Q: What is the target?

A: It is a peptidase S24/S26A/S26B/S26C domain-containing protein from Ketobacter sp., possibly just one domain of it. The site spans several strands, the helix near the start of the chain, and neighboring loops and short helices.

Q: Here is the target sequence: MNVIERLIGIFKVNGKSMLPILAEGDFVITSRLLSKIRSNDLVVVEHPVYGRLVKRVLEVSNDNRLWLCGNNTSSLTPEKIGWINAEDIKGKVYFSIKK

And here is the starting design, a 94-residue minibinder: MSEDYRFAYNFLREALDEPLEKEALKEIIKGVELMIKDLEKVRDNPKHAEYVYPEYAKEIMDKFDEEEIKKLIQEEIDIFKEILKKFKEKLASQ

Here is the predicted structure of the unmutated complex.
Amino acid sequence: MNVIERLIGIFKVNGKSMLPILAEGDFVITSRLLSKIRSNDLVVVEHPVYGRLVKRVLEVSNDNRLWLCGNNTSSLTPEKIGWINAEDIKGKVYFSIKK
Amino acid sequence: MSEDYRFAYNFLREALDEPLEKEALKEIIKGVELMIKDLEKVRDNPKHAEYVYPEYAKEIMDKFDEEEIKKLIQEEIDIFKEILKKFKEKLASQ
């Protein structure tokens, strides 16, 4: 696998925190390389406590950390998730494929 | 989240053979268009890759010169443009 092929990723959605926009079993297609992440983007991150998460960006700090939320009331709160450092970002979601 | 699926291109190629709703096709088309646009930005100025991940950008820049990076990214762009055309044809046929 060459390094460039790792730019585009695919991840399976687990859990219900992104309903109704992403359902458990859906797949998201992501990019890890250069795309400015903005408010309302969806991202895949590796959280040190909660593992791999798919979440919506509420805020991007001046040093490119992310403040994240789910899409419904059953989701982890942004305060429980905490700020996400750049190295923990697995990619920005471009689209999903429903299963 | 460890998956045994292949890279996104292979996944998309297999999806072309599946029945997909018009809304799903439109979402895929828009997403692939945005991805190509971002790949073109990286191709045109590979030093922007340093905004994504420090160790990943360093790995790429340590292993490839700029012309090699541009060529590899262009190959990805061409592949995704081809599959974009196929998804657009699939949407039009429904």
């Amino acid at each position: 696998m060459n390094v460039i092929e790792r730019l585009i990723g695919i991840f399976k959605v687990n859990g219900k925190s992104m309903l109704p926009i992403l359902a458990e079993g859906d797949f998201v297609i992501t990019s890890r390389l250069l795309s400015k992440i903005r408010s309302n983007d969806l991202v895949v991150v590796e959280h040190p406590v909660y593992g791999r998460l798919v979440k919506r960006v509420l805020e991007v700090s001046n040093d490119n950390r992310l403040w994240l939320c789910g899409n419904n009331t059953s989701s982890l709160t942004p305060e429980k998730i905490g700020w996400i450092n750049a190295e923990d970002i697995k990619g920005k979601v471009y689209f999903s494929i429903k299963k | 989240m460890s998956e045994d699926y292949r890279f996104a291109y292979n996944f998309l190629r297999e999806a072309l053979d599946e029945p997909l709703e018009k809304e799903a096709l439109k979402e895929i088309i828009k997403g692939v268009e945005l991805m190509i646009k971002d790949l073109e930005k990286v191709r045109d100025n590979p030093k922007h890759a340093e905004y994504v991940y420090p160790e990943y950008a360093k790995e790429i820049m340590d292993k490839f010169d700029e012309e090699e990076i541009k060529k590899l990214i262009q190959e990805e762009i061409d592949i995704f443009k081809e599959i974009l055309k196929k998804f657009k044809e699939k949407l039009a046929s429904q």

How are edits to the binder judged?

A: Each design is compared with the best design so far. All structures and binding outcomes here are predictions from a modeled interface, not measurements.

Q: The first design has methionine in place of Ile28 and glutamate in place of Asp38, both in the binder's second helix. Ile28 rests on target Phe95 and Ile97, while Asp38 hydrogen-bonds to target Ser35 and Tyr94. What happens?

A: The pair is computed to be strongly unfavorable. No reliable binding arrangement emerges, so there are no new contacts to read, and neither edit can be singled out.

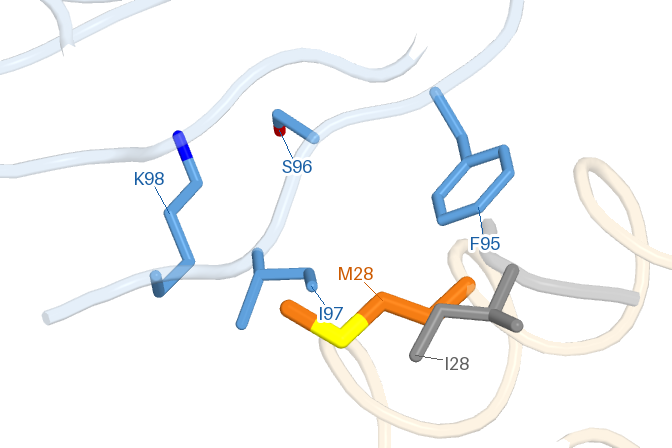
Methionine in place of Ile28 near target Phe95 and Ile97, with the old side chain gray, the new one orange and target residues blue. Each close-up shows one of several predicted models, with close polar atoms joined by dashes; the discussion ignores those that don't recur across predictions.

Q: What about glutamate in place of Ala24 and asparagine in place of Tyr53? Ala24, in the second helix, has no lasting target contact. Tyr53, in a loop, lies against target Arg32, Ala86 and Glu87.

A: This design is computed to be favorable, and both edits carry forward. Glu24 reaches target Lys98 and hydrogen-bonds to its backbone, while Asn53 only grazes the tyrosine's former partners and Ile89. Either the added bond or the smaller loop residue could be helping.

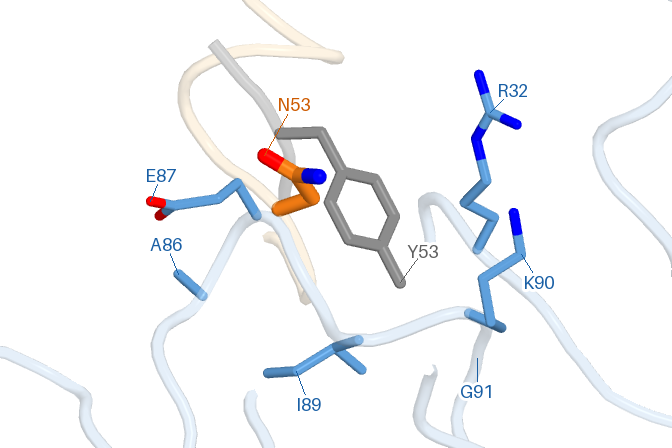
Asparagine in place of Tyr53, near target Arg32, Ala86 and Glu87.

Q: Met35, in the second helix, sits against target Ile8 and Tyr94. How does glutamate in place of Met35 fare?

A: It is computed to be highly unfavorable, leaving no dependable model of the complex. The likely cause is the cost of stripping water from a charged group to bury it against hydrophobic side chains.

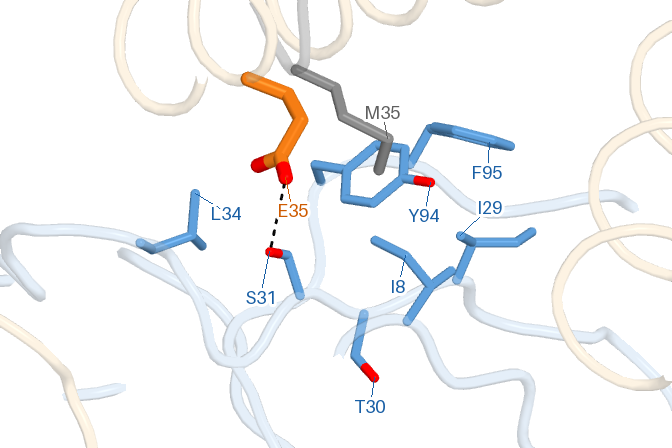
Glutamate in place of Met35, near target Ile8 and Tyr94.

Q: And leucine in place of Met35, at that same Ile8 and Tyr94 patch, with glutamate in place of Asn53, which only brushes target Arg32 and its surroundings?

A: Together they are computed to be favorable, giving a new best design so far. The binder shifts position, Leu35 keeps both hydrophobic partners, and Glu53 forms a salt bridge with target Arg32. That charge pairing is a plausible source of the gain, though the edits arrive together.

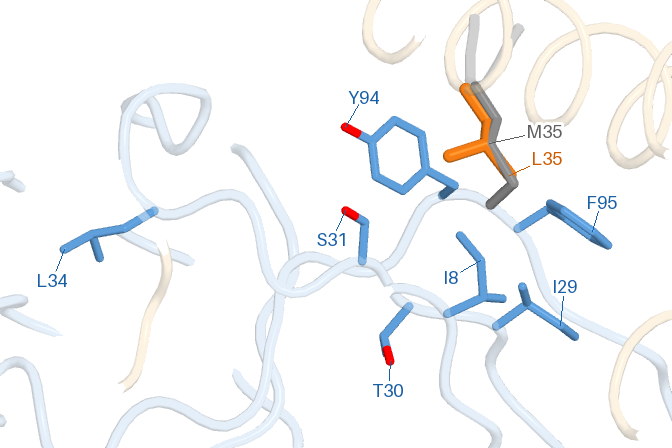
Leucine in place of Met35, near target Ile8 and Tyr94.

Q: Next is lysine in place of Tyr5, with valine in place of Leu35. Tyr5, in the binder's opening loop, touches target Glu5, and Leu35 spans target Ile8 and Tyr94.

A: The computed effect is strongly unfavorable. The binder moves, Lys5 just skims target Arg6, and Val35 keeps Tyr94 but loses Ile8. Valine may be too short to span the patch, and lysine may be repelled by the arginine.

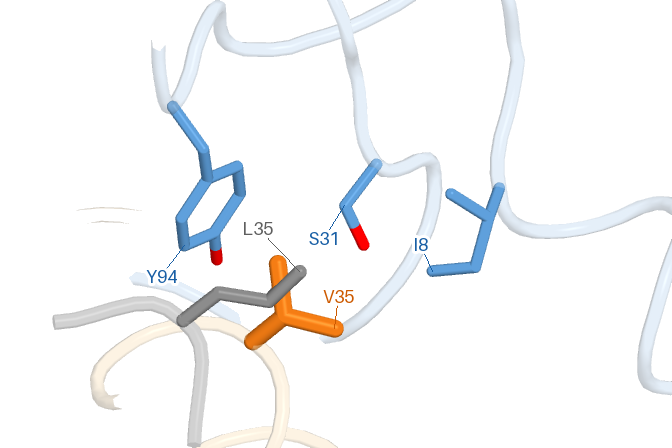
Valine in place of Leu35, near target Ile8 and Tyr94.

Q: Val32, in the second helix, contacts target Phe95. What does leucine in place of Val32 do?

A: This edit is computed to be favorable and is kept. Leu32 meets the same ring, perhaps more snugly, and leucine generally suits a helix better than valine. Farther away, binder Glu50 gains contact with target Leu34 and backbone hydrogen bonds with Ser35, which hints at better seating overall.

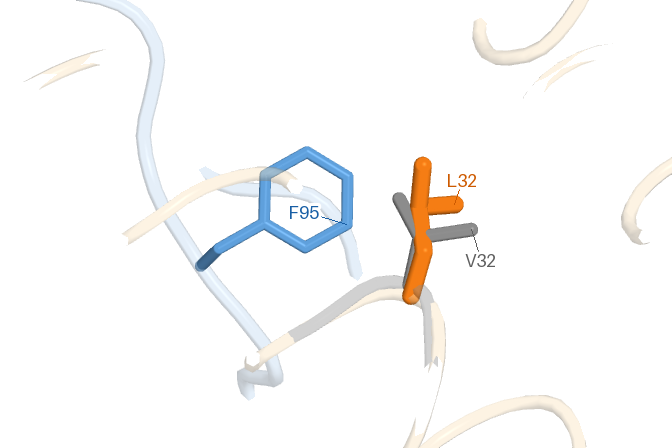
Leucine in place of Val32, beside target Phe95.

Q: Consider glutamine in place of Leu39 and histidine in place of Tyr56. Leu39, in the second helix, grazes target Leu7, Ile8 and Leu33. Tyr56, in the third, hydrogen-bonds to the backbone of target Val3 and Leu7 and also touches Arg6 and Arg32.

A: That combination is computed to be very unfavorable. His56 retains only Arg6, and Gln39 stays marginal. Histidine probably cannot reach where the tyrosine hydroxyl does, although the polar glutamine may add to the loss.

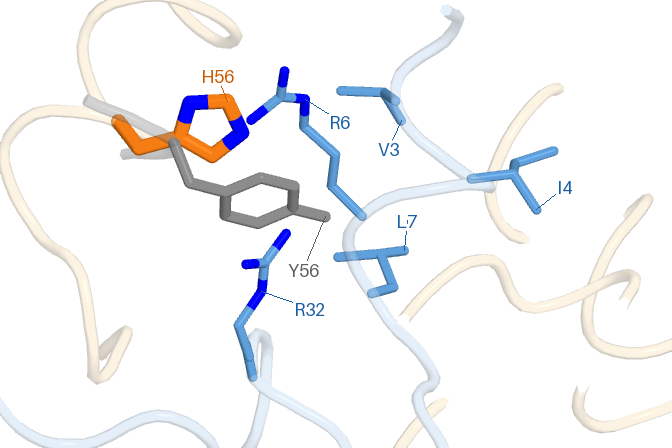
Histidine in place of Tyr56, near target Val3, Arg6, Leu7 and Arg32.

Q: What about alanine in place of Glu24, which touches target Lys98, and methionine in place of Leu35, which touches target Ile8 and Tyr94?

A: The result is computed to be about neutral, so Glu24 and Leu35 stay. Ala24 lets go of Lys98, and Met35 holds both partners. Unless the effects cancel, this suggests that the earlier gains owe more to position 53.

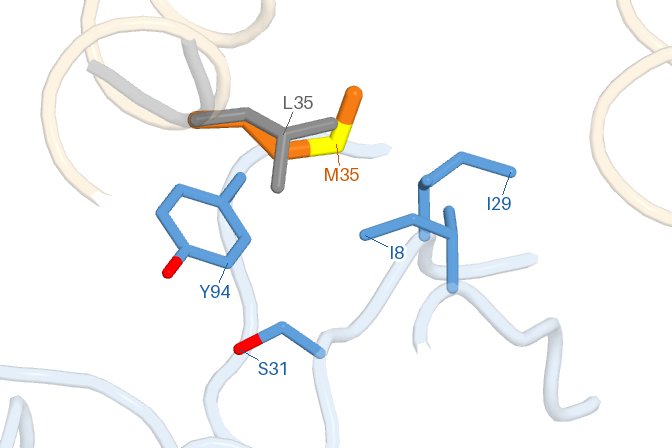
Methionine in place of Leu35, near target Ile8 and Tyr94.

Q: Leu72, in the fourth helix, leans on target Ile4. How does phenylalanine in place of Leu72 compare?

A: It is computed to be strongly unfavorable. Phe72 still touches Ile4, but binder Asp38 loses target Lys36 and binder Glu50 loses a backbone bond to target Leu34. The bulkier ring may nudge the binder out of position.

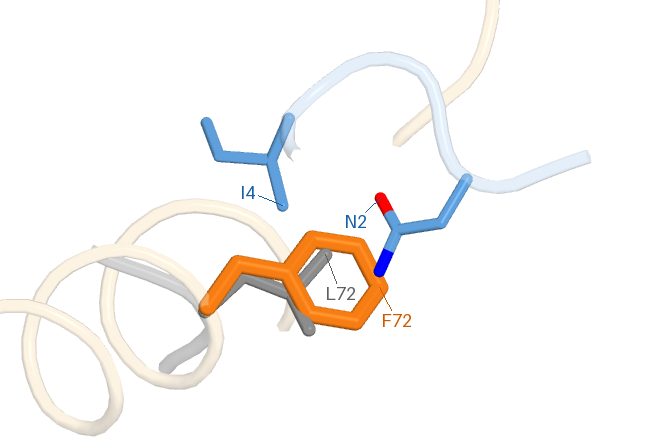
Phenylalanine in place of Leu72, near target Asn2 and Ile4.

Q: Now take glutamate in place of Asp38 and isoleucine in place of Val52. Asp38 here touches target Lys36, hydrogen-bonds to Tyr94 and forms a salt bridge with Lys92. Loop residue Val52 shares a backbone hydrogen bond with target Arg32 and contacts Leu34, Ile89 and Lys90.

A: Conservative as they are, these edits are computed to be highly unfavorable. Glu38 bonds to target Ser35, giving up the salt bridge and the Tyr94 hydrogen bond. Ile52 picks up target Ile37 but loses Lys90 and the backbone bond. One extra carbon may upset the geometry at either position.

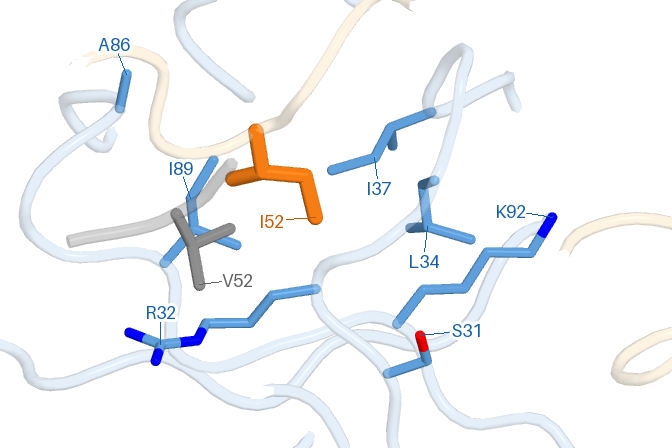
Isoleucine in place of Val52, near target Arg32, Leu34, Ile37 and Ile89.

Q: What of glutamate in place of Leu39, with its faint contacts to target Leu7, Ile8 and Leu33?

A: The edit is computed to be unfavorable. Glu39 lies against target Leu34, and binder Glu50 loses hydrogen bonds to target Ser35 and Asn64. A charge probably suits these hydrophobic surroundings poorly.

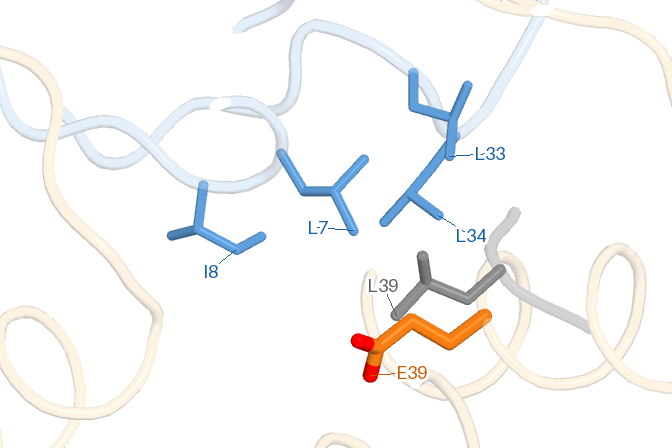
Glutamate in place of Leu39, near target Leu7, Ile8, Leu33 and Leu34.

Q: Ile28 bridges target Phe95 and Ile97. What happens with phenylalanine in place of Ile28?

A: Its computed effect is very unfavorable. Phe28 touches only Ile97, and binder Leu12 loses its own contact with that residue. The ring seems too large for this hydrophobic cluster.

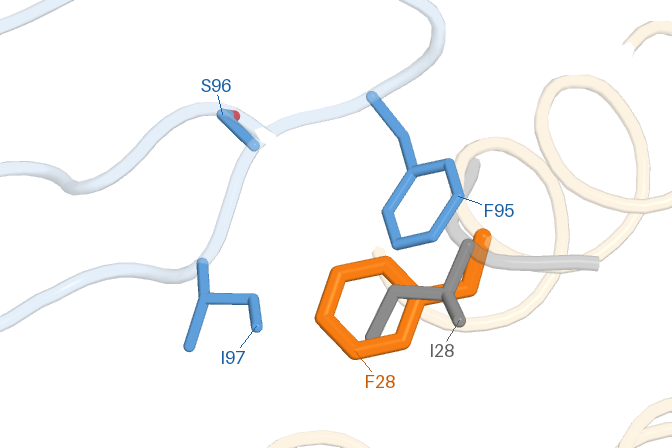
Phenylalanine in place of Ile28, near target Phe95 and Ile97.

Q: Another design has methionine in place of Phe11 and lysine in place of Ile60. Phe11, in the first helix, covers target Ile10, Phe27 and Ile97. Ile60, in the third, meets target Val3 and Ile4.

A: It is computed to be strongly unfavorable. Met11 loses Ile97, and Lys60 loses Ile4. Two hydrophobic patches thin out at once, so either could account for the drop.

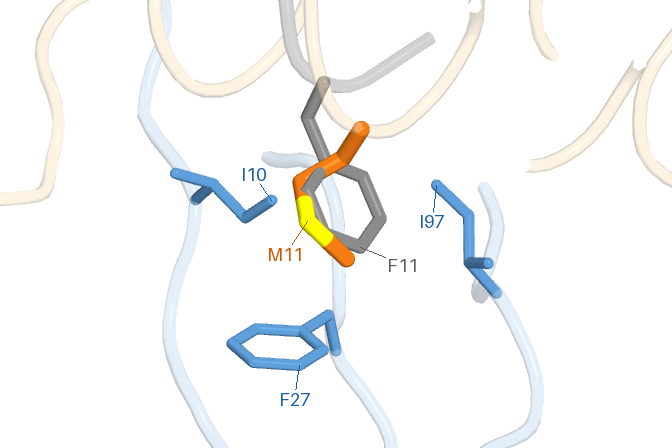
Methionine in place of Phe11, near target Ile10, Phe27 and Ile97.

Q: How about tyrosine in place of Glu3, a loop residue with no regular target partner, and valine in place of Leu72, which contacts target Ile4?

A: These too are computed to be highly unfavorable. The binder shifts, with Tyr3 grazing Ile4 and Val72 touching both Val3 and Ile4. Binder Asp38 loses target Lys36 and Lys92, so the shift may cost more than the new contacts offer.

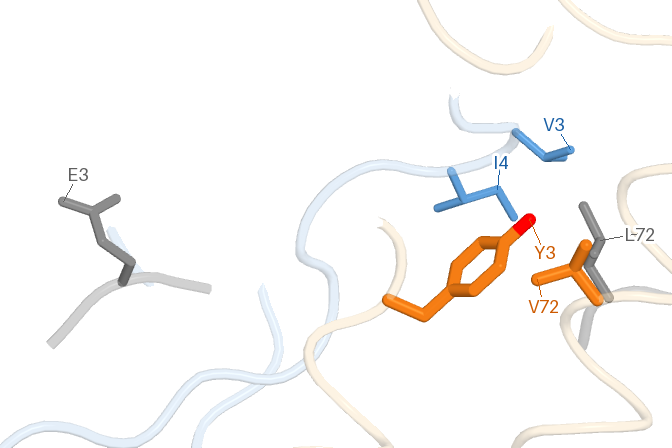
Tyrosine in place of Glu3 and valine in place of Leu72 near target Val3 and Ile4, with the old binder laid onto the new pose.

Q: Leu32 lies against target Phe95. What does phenylalanine in place of Leu32 give?

A: The outcome is computed to be unfavorable. The Phe95 contact remains, but binder Glu50 loses a hydrogen bond to target Ser35. With valine also behind leucine, an intermediate size seems to fit best.

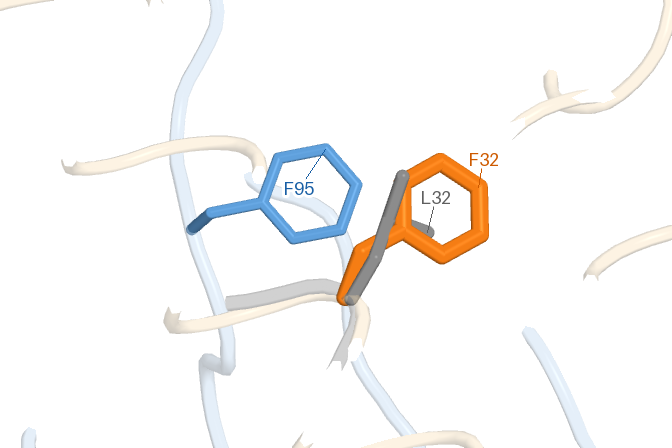
Phenylalanine in place of Leu32, beside target Phe95.

Q: And valine in place of Ile28, next to target Phe95 and Ile97?

A: That is computed to be essentially neutral, and Ile28 stays. Val28 keeps Phe95 while losing Ile97. Since phenylalanine does the reverse and fares far worse, Phe95 may be the more important partner, or trimming may simply be easier to absorb than added bulk.

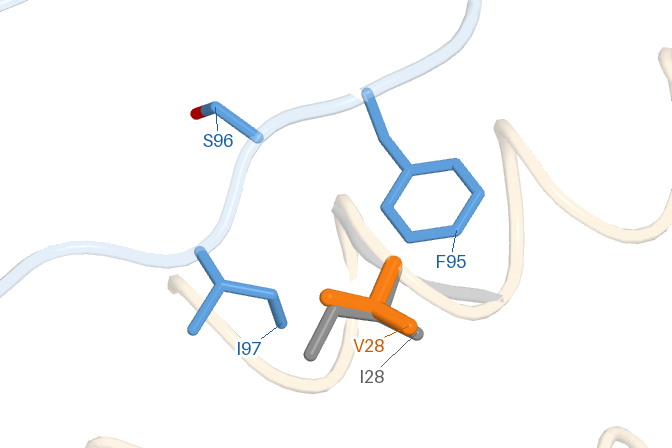
Valine in place of Ile28, near target Phe95 and Ile97.

Q: What about tyrosine in place of Asp4 and aspartate in place of Glu53? Asp4, in the opening loop, brushes target Ile8. Glu53 now forms salt bridges with both target Arg32 and Lys90.

A: The pair is computed to be strongly unfavorable. Tyr4 meets target Glu5. Asp53 keeps the Arg32 bridge and adds a backbone bond there, but loses Lys90. The shorter acid may be unable to serve both charges, though the tyrosine could also be responsible.

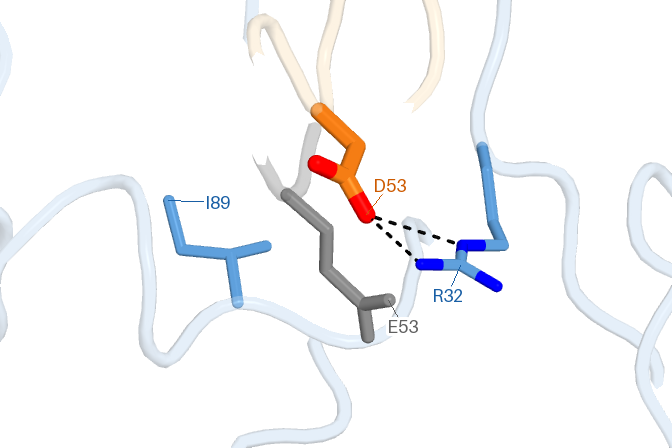
Aspartate in place of Glu53 near target Arg32 and Ile89, with the old binder laid onto the new pose.

Q: Take tryptophan in place of Tyr51 and leucine in place of Ile73. Loop residue Tyr51 rests on target Leu7 and Leu33, while Ile73, in the fourth helix, skims target Ile4.

A: This design is computed to be unfavorable. Trp51 keeps only Leu33, and Leu73 grazes Leu7. Neighboring binder Glu50 loses contact with target Leu34 and a backbone bond with Ser35, so the larger ring may distort the loop, though it is not tested alone.

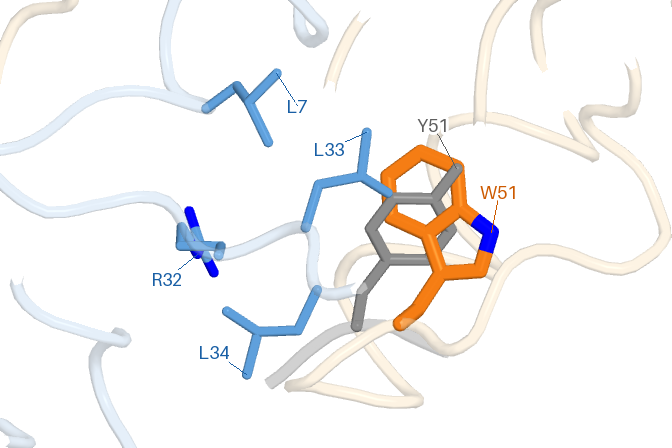
Tryptophan in place of Tyr51, near target Leu7 and Leu33.

Q: Which design is best overall?

A: The one carrying Glu24, Leu32, Leu35 and Glu53. It is computed to be far more favorable than the start, with a confidently predicted interface.

Its sequence is: MSEDYRFAYNFLREALDEPLEKEELKEIIKGLELLIKDLEKVRDNPKHAEYVEPEYAKEIMDKFDEEEIKKLIQEEIDIFKEILKKFKEKLASQ

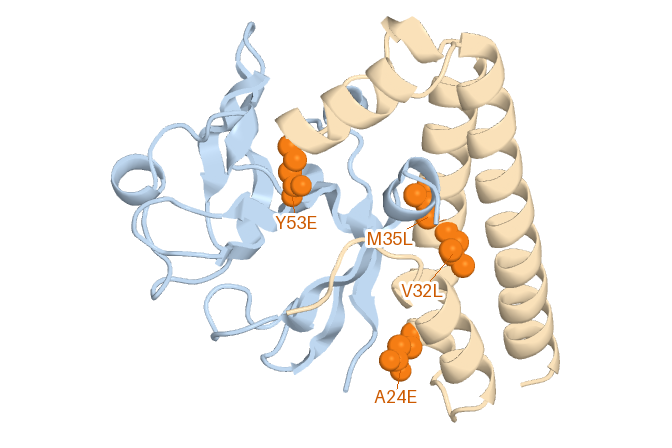
The final complex, with the target pale blue, the binder pale orange and side chains that differ from the start as orange spheres.

Q: What does this target want from a binder?

A: The predictions favor closely fitted hydrophobic side chains along the target's strands: isoleucine or valine at binder position 28 and leucine at 32 against Phe95, and leucine or methionine at 35 across Ile8 and Tyr94. Binder Phe11 covers target Ile10, Phe27 and Ile97, while binder Ile60 and Leu72 cover target Ile4.

Around that core, they favor polar groups with the right reach: binder Asp38 for target Lys92 and Tyr94, Glu53 for target Arg32 and Lys90, and Tyr56 for the backbone of the target's first helix. Binder residues 50 to 52 add backbone bonds along target Arg32 to Ser35. The evidence for positions 11, 38, 50 to 53, 56 and 60 is less direct, coming from contacts or paired edits.

Single edits give the clearest predicted warnings: avoid glutamate at binder positions 35 and 39, and phenylalanine at 28, 32 and 72.